# Shaping a nanobody against a helical archaeal protein

An arginine projected from one of the target's helices, with acidic side chains and a strip of valine, leucine and isoleucine nearby. This site belonged to a DUF465 domain-containing protein from a Candidatus Bathyarchaeota archaeon, and the binder was a nanobody.

Target sequence: MSALMAGDKRVEREYRRLLKERDRLVDELRDLKKRYEKGEMDEETYQRNRYDLERRIVEVMDRITQLKFLLGAG

Starting nanobody: QVQLQESGGGLVQAGGSLRLSCAASGRTSIINAMGWFRQAPGKEREFVTAIDLDDGSTNYADSVKGRFTISRDNAKNTAYLQMNSLKPEDTAVYYCAGRIVRSSGSEDEYDYWGQGTQVTVSS

Predicted complex (target, then binder):
């Protein structure tokens, strides 16, 4: 029982860390869009950077989902 | 990428009903809200309604409360807009929109947009 509770706390800390990382990446993506709309980069650079950020966000959200499942015993 | 595809627009008589659909495809797990906006000729695009894809909570513009209902089918990655008691002032292009979640900041910034579907309500 103690080991299971300790494992839950480690998983919960990683879950909260991932939430912060997701939010940081989303802010970067929205900033990238605003810079592109202001004409501060060409389309090719925008699409490349957008694709990379979206890929990283999906990876973090997939991990968040896995940890949420473990925490909910679901 | 996320793609949003609207369907169900058309011409309808005042007092009538219409149902719009928005199917999301691609990396849909990145969005946690779907909504509808509309733009009438010569006017700015305005918010109509949105649904949170995690908890199902909804929000409606005052002009459509009681007449419009948003719903979702998560298995199909699809949001629906049921429009009842339609009025000529509801005439607009209706856009589906998707939002990436954020824990802070504005809730009114949408990240993905469909091409729009025309709704015309005749007198």
């Amino acid at each position: 029982m103690s080991a299971l509770m300790a494992g839950d706390k480690r998983v919960e800390r990683e879950y909260r860390r991932l939430l912060k990382e997701r939010d940081r990446l989303v802010d970067e993506l929205r900033d990238l869009k605003k810079r592109y709309e202001k004409g501060e980069m060409d389309e090719e650079t925008y699409q490349r950077n957008r694709y990379d950020l979206e890929r990283r966000i999906v990876e973090v959200m997939d991990r968040i989902t896995q940890l949420k499942f473990l925490l909910g015993a679901g | 990428q996320v793609q949003l595809q609207e369907s169900g627009g058309g011409l309808v008589q005042a007092g009538g009903s219409l149902r719009l659909s928005c199917a999301a495809s691609g990396r849909t797990s990145i969005i946690n809200a779907m909504g509808w906006f509309r733009q009438a000729p010569g006017k700015e695009r305005e918010f109509v309604t949105a649904i949170d894809l995690d908890d199902g909570s909804t929000n409606y513009a005052d002009s459509v409360k009681g007449r419009f209902t948003i719903s979702r089918d998560n298995a199909k990655n699809t949001a629906y807009l049921q429009m009842n008691s339609l009025k000529p002032e509801d005439t607009a292009v209706y856009y589906c929109a998707g939002r990436i979640v954020r824990s802070s900041g504005s809730e009114d910034e949408y990240d993905y947009w469909g091409q729009g579907t025309q709704v015309t309500v005749s007198s």

Residues were numbered sequentially along each chain, not by an antibody scheme. All structures and binding effects here came from computation, not measurement.

At the start, the binder's CDR3 loop lay across target Asp23, Val26 and Arg30 and reached Glu54, while CDR1 rested on target Glu54, Ile57 and Val58. Each round altered the best design so far, called the current lead.

## Round 1

The first swap was tyrosine 112 to glycine, in CDR3. The tyrosine had packed against target Glu54 and hydrogen-bonded to it. The prediction was a loss for binding, and the starting design stayed. No reliable pose emerged, probably because glycine offered neither a ring nor a hydroxyl to the glutamate.

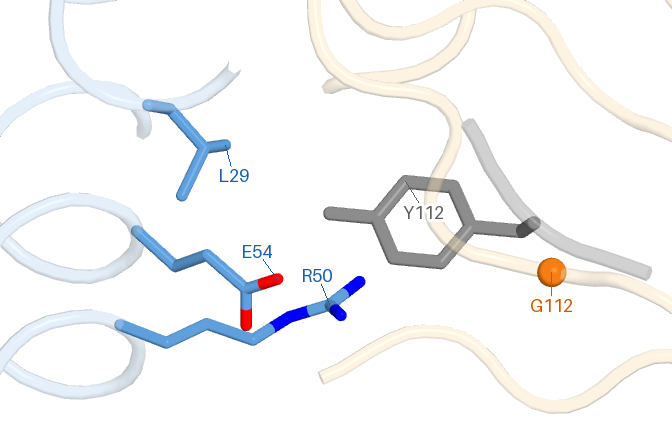
Tyrosine 112 to glycine, overlaid on the earlier pose near target Leu29, Arg50 and Glu54, with the old side chain gray, the new residue orange and target residues blue. Each close-up shows one of several predicted models, with close polar atoms joined by dashes; some don't hold up in repeat predictions, and the text doesn't count them.

## Round 2

Three swaps came together: serine 29 to threonine, isoleucine 100 to threonine and tyrosine 112 to proline. Binder Ser29 had grazed target Val58 and Met61, Ile100 had packed on target Val26, and Tyr112 had held target Glu54. This variant was predicted to bind worse and was dropped. Its placement was uncertain, and no single swap could be blamed.

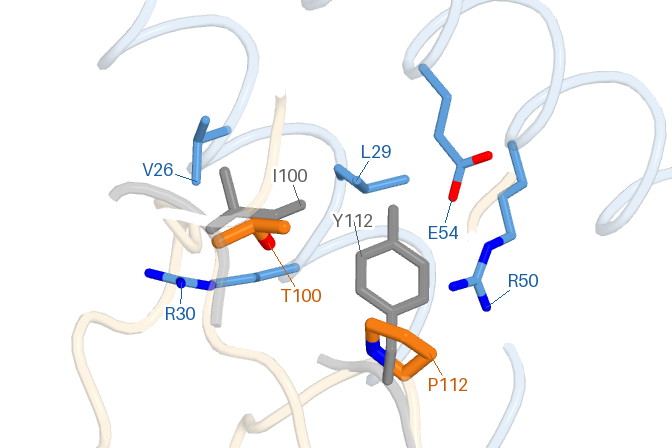
Isoleucine 100 to threonine and tyrosine 112 to proline, overlaid on the earlier pose near target Val26, Leu29 and Glu54.

## Round 3

Isoleucine 100 to tryptophan enlarged the binder side chain resting on target Val26. The variant was expected to bind less avidly than the current lead and was set aside. It found no convincing pose, suggesting that the broad, rigid indole was too bulky for this spot.

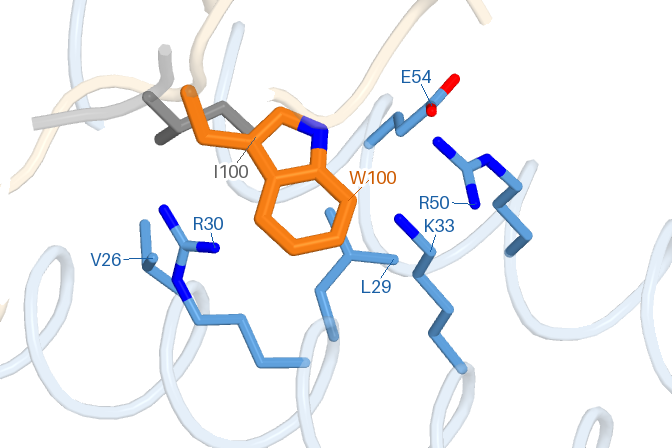
Isoleucine 100 to tryptophan, with target Val26, Leu29, Arg30 and Lys33.

## Round 4

This round combined arginine 102 to aspartate, tyrosine 110 to histidine and tyrosine 112 to histidine. Binder Arg102 had sat near the like charge of target Arg30, Tyr110 had brushed target Lys33, and Tyr112 had bonded to target Glu54. With these introduced, predicted binding weakened, so none was kept. The pose was unresolved, and any relief of charge repulsion could not be separated from the loss of the tyrosines.

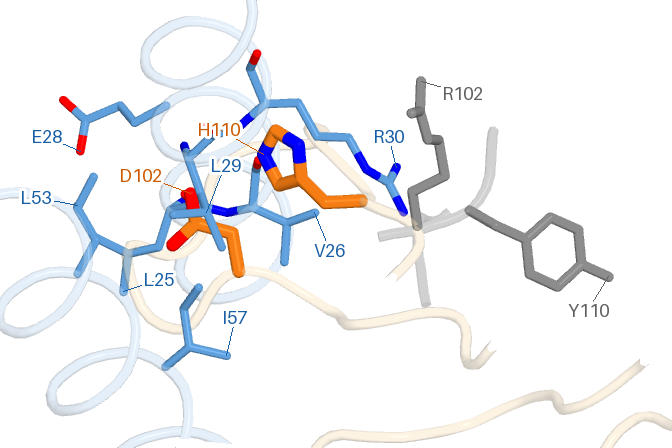
Arginine 102 to aspartate and tyrosine 110 to histidine, overlaid on the earlier pose near target Val26, Leu29 and Arg30.

## Round 5

Aspartate 111 to arginine reversed a binder charge that had formed a salt bridge with target Arg30. Bearing this swap, the binder was modelled as binding less strongly, and the current lead stood. No dependable pose was found. An attraction had presumably become a repulsion between arginines.

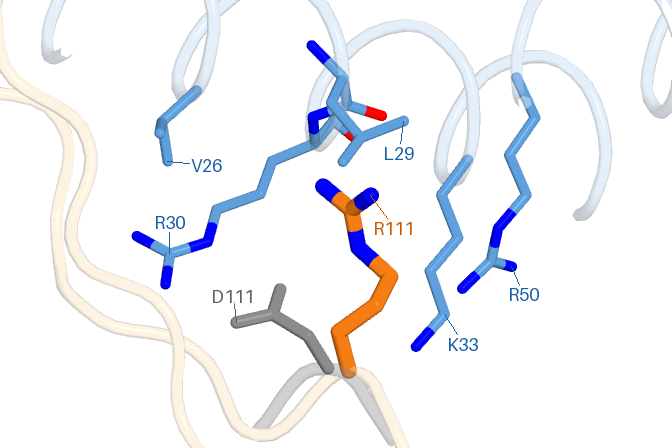
Aspartate 111 to arginine, overlaid on the earlier pose near target Arg30 and Lys33.

## Round 6

Isoleucine 100 to threonine was tried alone, at the binder's contact with target Val26. It was a predicted loss for binding and was discarded. The complex had no clear arrangement. Threonine kept isoleucine's branching but was shorter and polar, probably a poor match for a hydrocarbon surface.

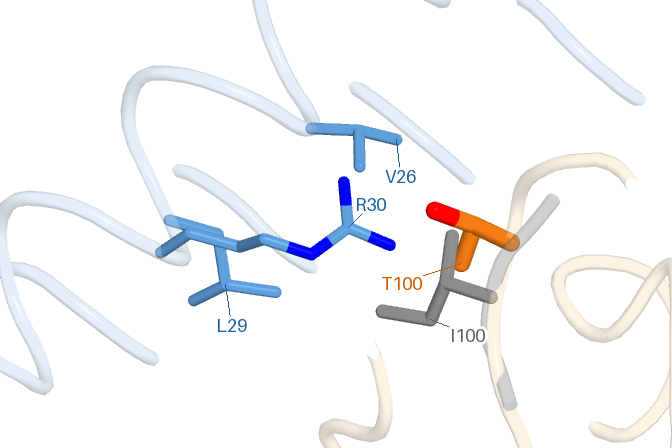
Isoleucine 100 to threonine, with target Val26, Leu29 and Arg30.

## Round 7

Aspartate 111 to asparagine put a neutral amide in place of the binder's salt-bridge partner for target Arg30. The computed interface bound worse, and the swap was not retained. Again no pose could be trusted. Since the two side chains were similar in size, the negative charge seemed to be what mattered.

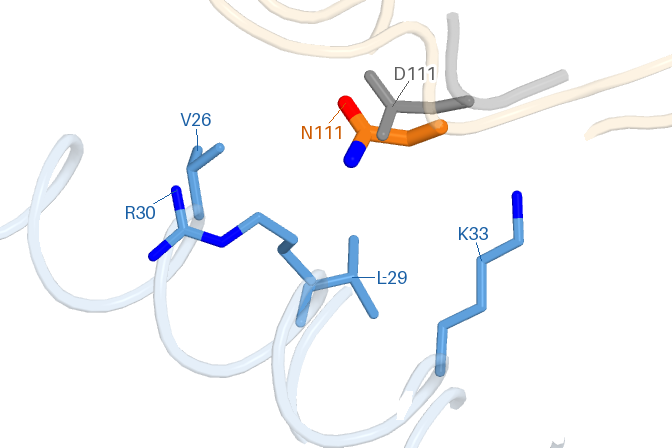
Aspartate 111 to asparagine, with target Arg30 and Lys33.

## Round 8

Isoleucine 100 to leucine moved the branch point of the binder side chain touching target Val26. The variant was predicted to bind far more avidly and became the current lead.

Leu100 packed on both Val26 and Leu29 of the target. Elsewhere, binder Arg27 gained packing and a hydrogen bond with target Tyr51, and the backbone of binder Gln1 bonded to target Glu54. Branching farther from the backbone apparently let leucine fit the hydrophobic strip better, which may have settled the whole nanobody.

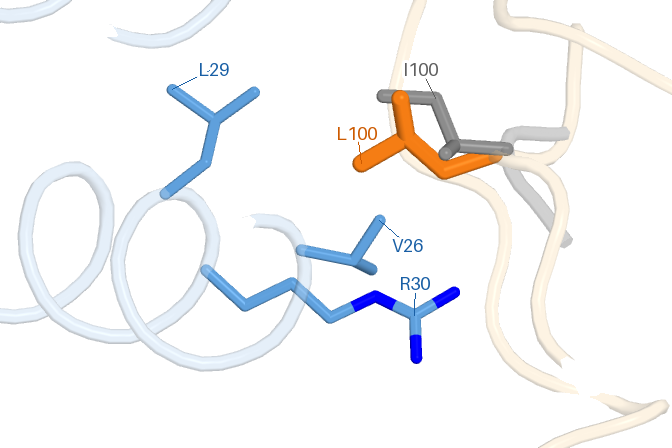
Isoleucine 100 to leucine, with target Val26, Leu29 and Arg30.

## Round 9

Serine 29 to phenylalanine placed a ring in CDR1, where the serine had only skimmed target Val58 and Met61. Predicted binding was weakened, and the serine stayed. Phe29 packed on target Met61 and Asp62, and the backbone of binder Glu109 gained a hydrogen bond to target Arg30. These additions did not explain the loss, though covering a charged aspartate with a nonpolar ring may have carried a cost.

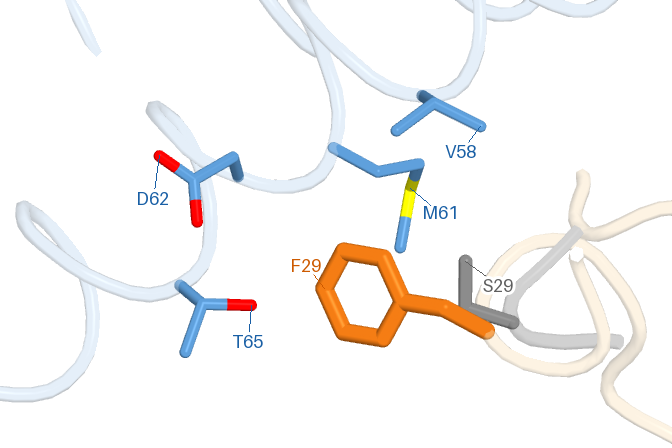
Serine 29 to phenylalanine, with target Val58, Met61 and Asp62.

## Round 10

Aspartate 111 to alanine trimmed a binder residue that by now packed on target Arg30, formed a salt bridge with it and bonded through its backbone to target Lys33. The binder was expected to hold the target far less strongly, so the aspartate remained. No credible pose appeared. As with arginine and asparagine, the missing carboxylate was the likely cause.

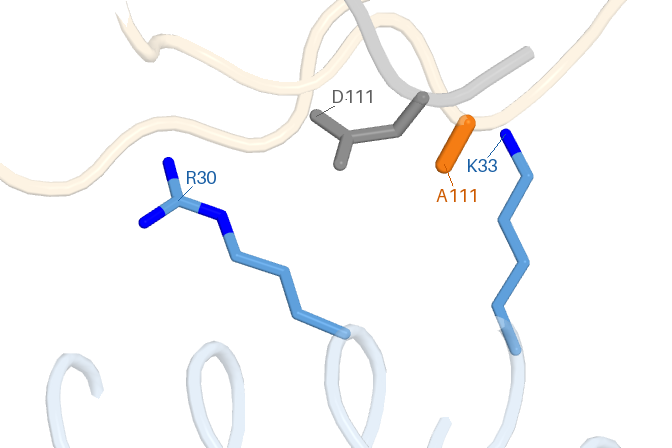
Aspartate 111 to alanine, with target Arg30 and Lys33.

## Round 11

Serine 103 to phenylalanine replaced a binder residue that hydrogen-bonded to target Arg22 and Asp23. This was a large predicted loss for binding and was not carried forward.

Phe103 kept a backbone bond to Asp23 and packed on target Leu19 and Asp23, but the side-chain hydrogen bonds were gone. Binder Arg102 lost its packing on Asp23 and gained a backbone bond to Arg22. The ring may have crowded this polar edge and shifted the loop.

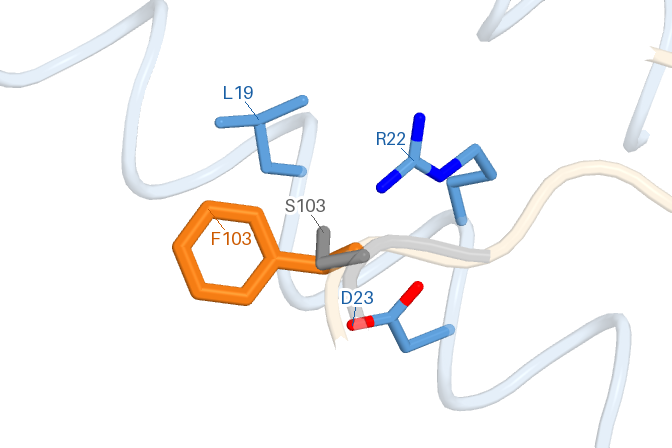
Serine 103 to phenylalanine, with target Leu19, Arg22 and Asp23.

## Round 12

Tyrosine 112 to alanine removed the binder ring and hydroxyl that met target Glu54. The interface was computed to bind far worse, and the current lead was unchanged. The pose became indeterminate. Alanine lacked glycine's unusual flexibility, so the shared result pointed to a need for the tyrosine side chain itself.

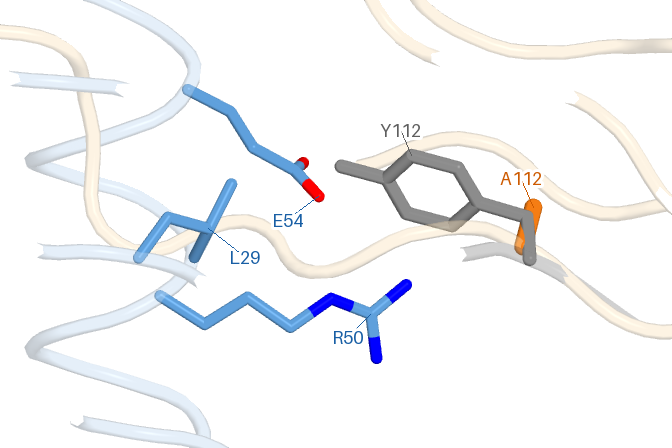
Tyrosine 112 to alanine, overlaid on the earlier pose near target Leu29, Arg50 and Glu54.

## Round 13

The swaps were leucine 100 to proline, serine 103 to leucine and serine 106 to proline. Binder Leu100 had packed on target Val26 and Leu29, Ser103 had bonded to target Arg22 and Asp23, and Ser106 had made no steady contact. The variant was predicted to bind far less avidly and was dropped. It had no well-defined pose. Losing Leu100 was a plausible cause, but the effects could not be separated.

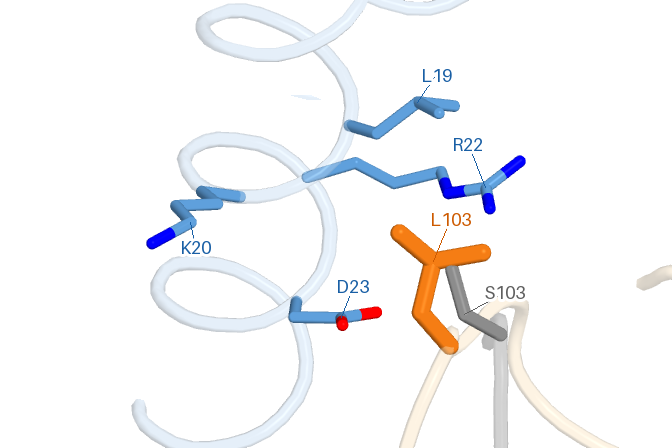
Serine 103 to leucine, with target Leu19, Arg22 and Asp23.

## Round 14

Glutamate 109 to glutamine neutralized a binder residue that packed on target Arg30 and formed a salt bridge with it. Predicted binding improved, and this became the current lead.

Gln109 kept the packing without the salt bridge, while binder Asp111 lost its backbone bond to target Lys33. The contacts did not account for the gain. Perhaps Asp111 already satisfied Arg30, making another acid nearby costly to shield from water.

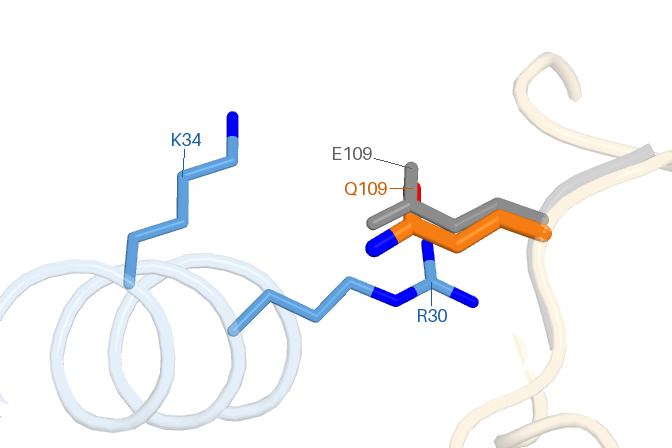
Glutamate 109 to glutamine, with target Arg30 and Lys34.

## Round 15

Leucine 100 to isoleucine restored the original binder residue where leucine had spanned target Val26 and Leu29. The binder was modelled as binding far less strongly, and leucine stayed.

Ile100 reached only Val26, and neighboring Val101 lost its packing on target Arg22 and Met61, although the backbone of binder Gln109 gained a bond to target Arg30. This mirrored round 8, supporting the inference that shape mattered here as well as hydrophobicity.

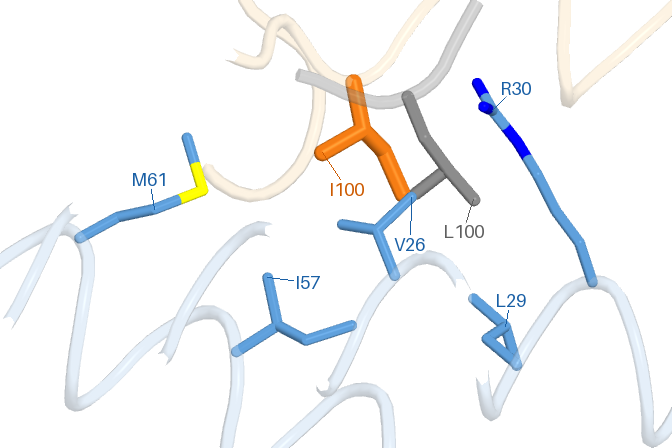
Leucine 100 to isoleucine, with target Val26, Leu29 and Met61.

## Round 16

CDR3 received serine 103 to alanine, glycine 105 to serine and serine 106 to proline. Ser103 had bonded to target Arg22 and Asp23, Gly105 had lacked a steady contact, and Ser106 had lightly touched target Arg30. Together they were a predicted gain for binding, and all entered the current lead.

Ala103 retained only the backbone bond to Asp23, Ser105 hydrogen-bonded to Arg30, and Pro106 made no lasting contact. Binder Asp111 regained its backbone bond to target Lys33. The new hydroxyl or a stiffer loop might have helped, but no swap could be credited alone. Position 103 apparently could spare its hydroxyl, making bulk the likelier problem in round 11.

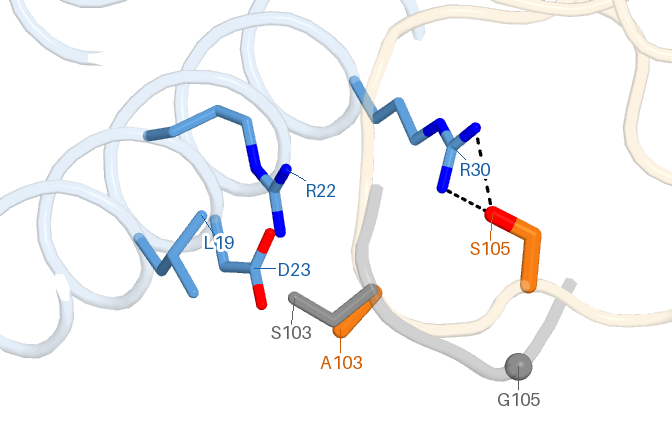
Serine 103 to alanine and glycine 105 to serine, with target Arg22, Asp23 and Arg30.

## Round 17

This round joined arginine 27 to alanine, serine 105 to threonine and aspartate 111 to glycine. Binder Arg27 had lain along target Tyr51, Glu54, Arg55 and Val58, with hydrogen bonds to Tyr51 and a salt bridge to Glu54. Binder Ser105 and Asp111 had both engaged target Arg30, and Asp111 also Lys33. The variant was expected to bind far worse and was rejected. No firm pose emerged. Losing Asp111 could have sufficed, so the other swaps remained unjudged.

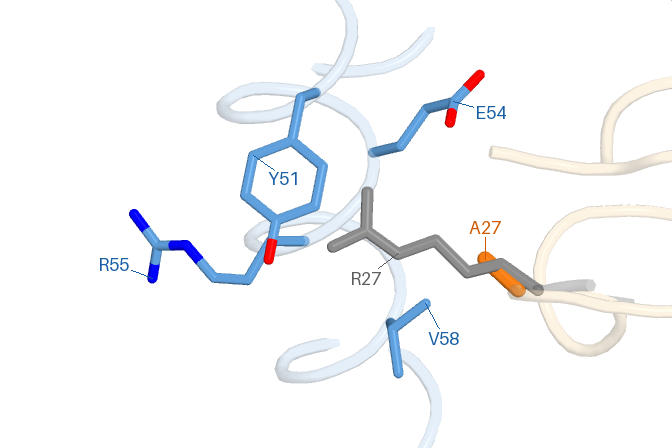
Arginine 27 to alanine, with target Tyr51, Glu54, Arg55 and Val58.

## Round 18

Arginine 27 to tyrosine exchanged the binder's long, charged contact with target Tyr51, Glu54, Arg55 and Val58 for an aromatic one. The variant was predicted to bind about as well as the current lead, which was retained.

Tyr27 preserved the packing and a hydrogen bond to Tyr51. The salt bridge and the bond to Tyr51's backbone disappeared, as did binder Gln1's bond to target Glu54. Covering this surface seemed to matter more than charge.

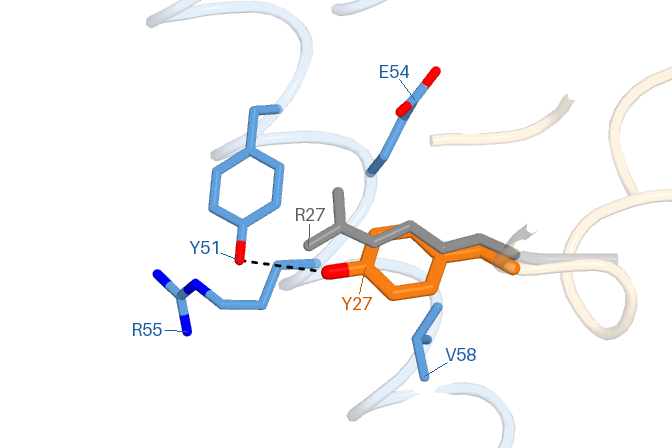
Arginine 27 to tyrosine, with target Tyr51, Glu54, Arg55 and Val58.

## The best design and what the target favored

The best design came from round 16 and carried Leu100, Ala103, Ser105, Pro106 and Gln109. Its interface was confidently modelled, and it was predicted to bind far better than the start.

Final nanobody: QVQLQESGGGLVQAGGSLRLSCAASGRTSIINAMGWFRQAPGKEREFVTAIDLDDGSTNYADSVKGRFTISRDNAKNTAYLQMNSLKPEDTAVYYCAGRLVRASSPEDQYDYWGQGTQVTVSS

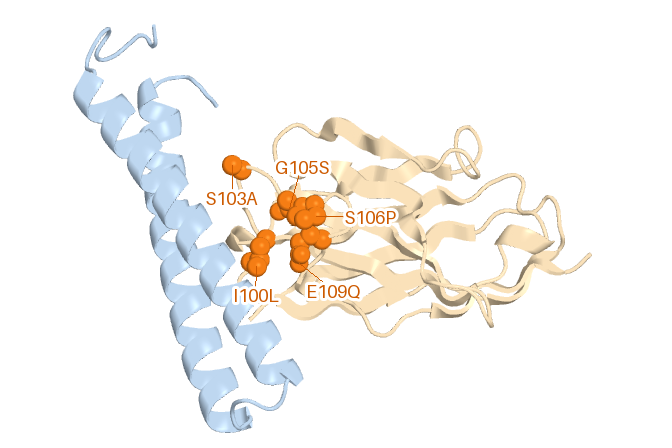
The whole final complex, with the target pale blue, the binder pale orange and side chains that differ from the start as orange spheres.

The predictions favored leucine at binder position 100 against target Val26 and Leu29, a negative charge at 111 facing target Arg30, and tyrosine at 112 bonding to target Glu54. Around Arg30, they preferred neutral glutamine to glutamate at binder 109, and accepted small Ala103 and Ser105 with Pro106 as a set. At binder 27, either arginine or tyrosine covered the target surface from Tyr51 to Val58. Binder Ile30 and Val101 added hydrophobic packing but were never varied.

The predictions argued against isoleucine, threonine or tryptophan at binder 100, removing the charge at 111, shrinking Tyr112, and placing phenylalanine at 29 or 103. They favored a close hydrophobic fit and a well-placed acid over simply adding contacts.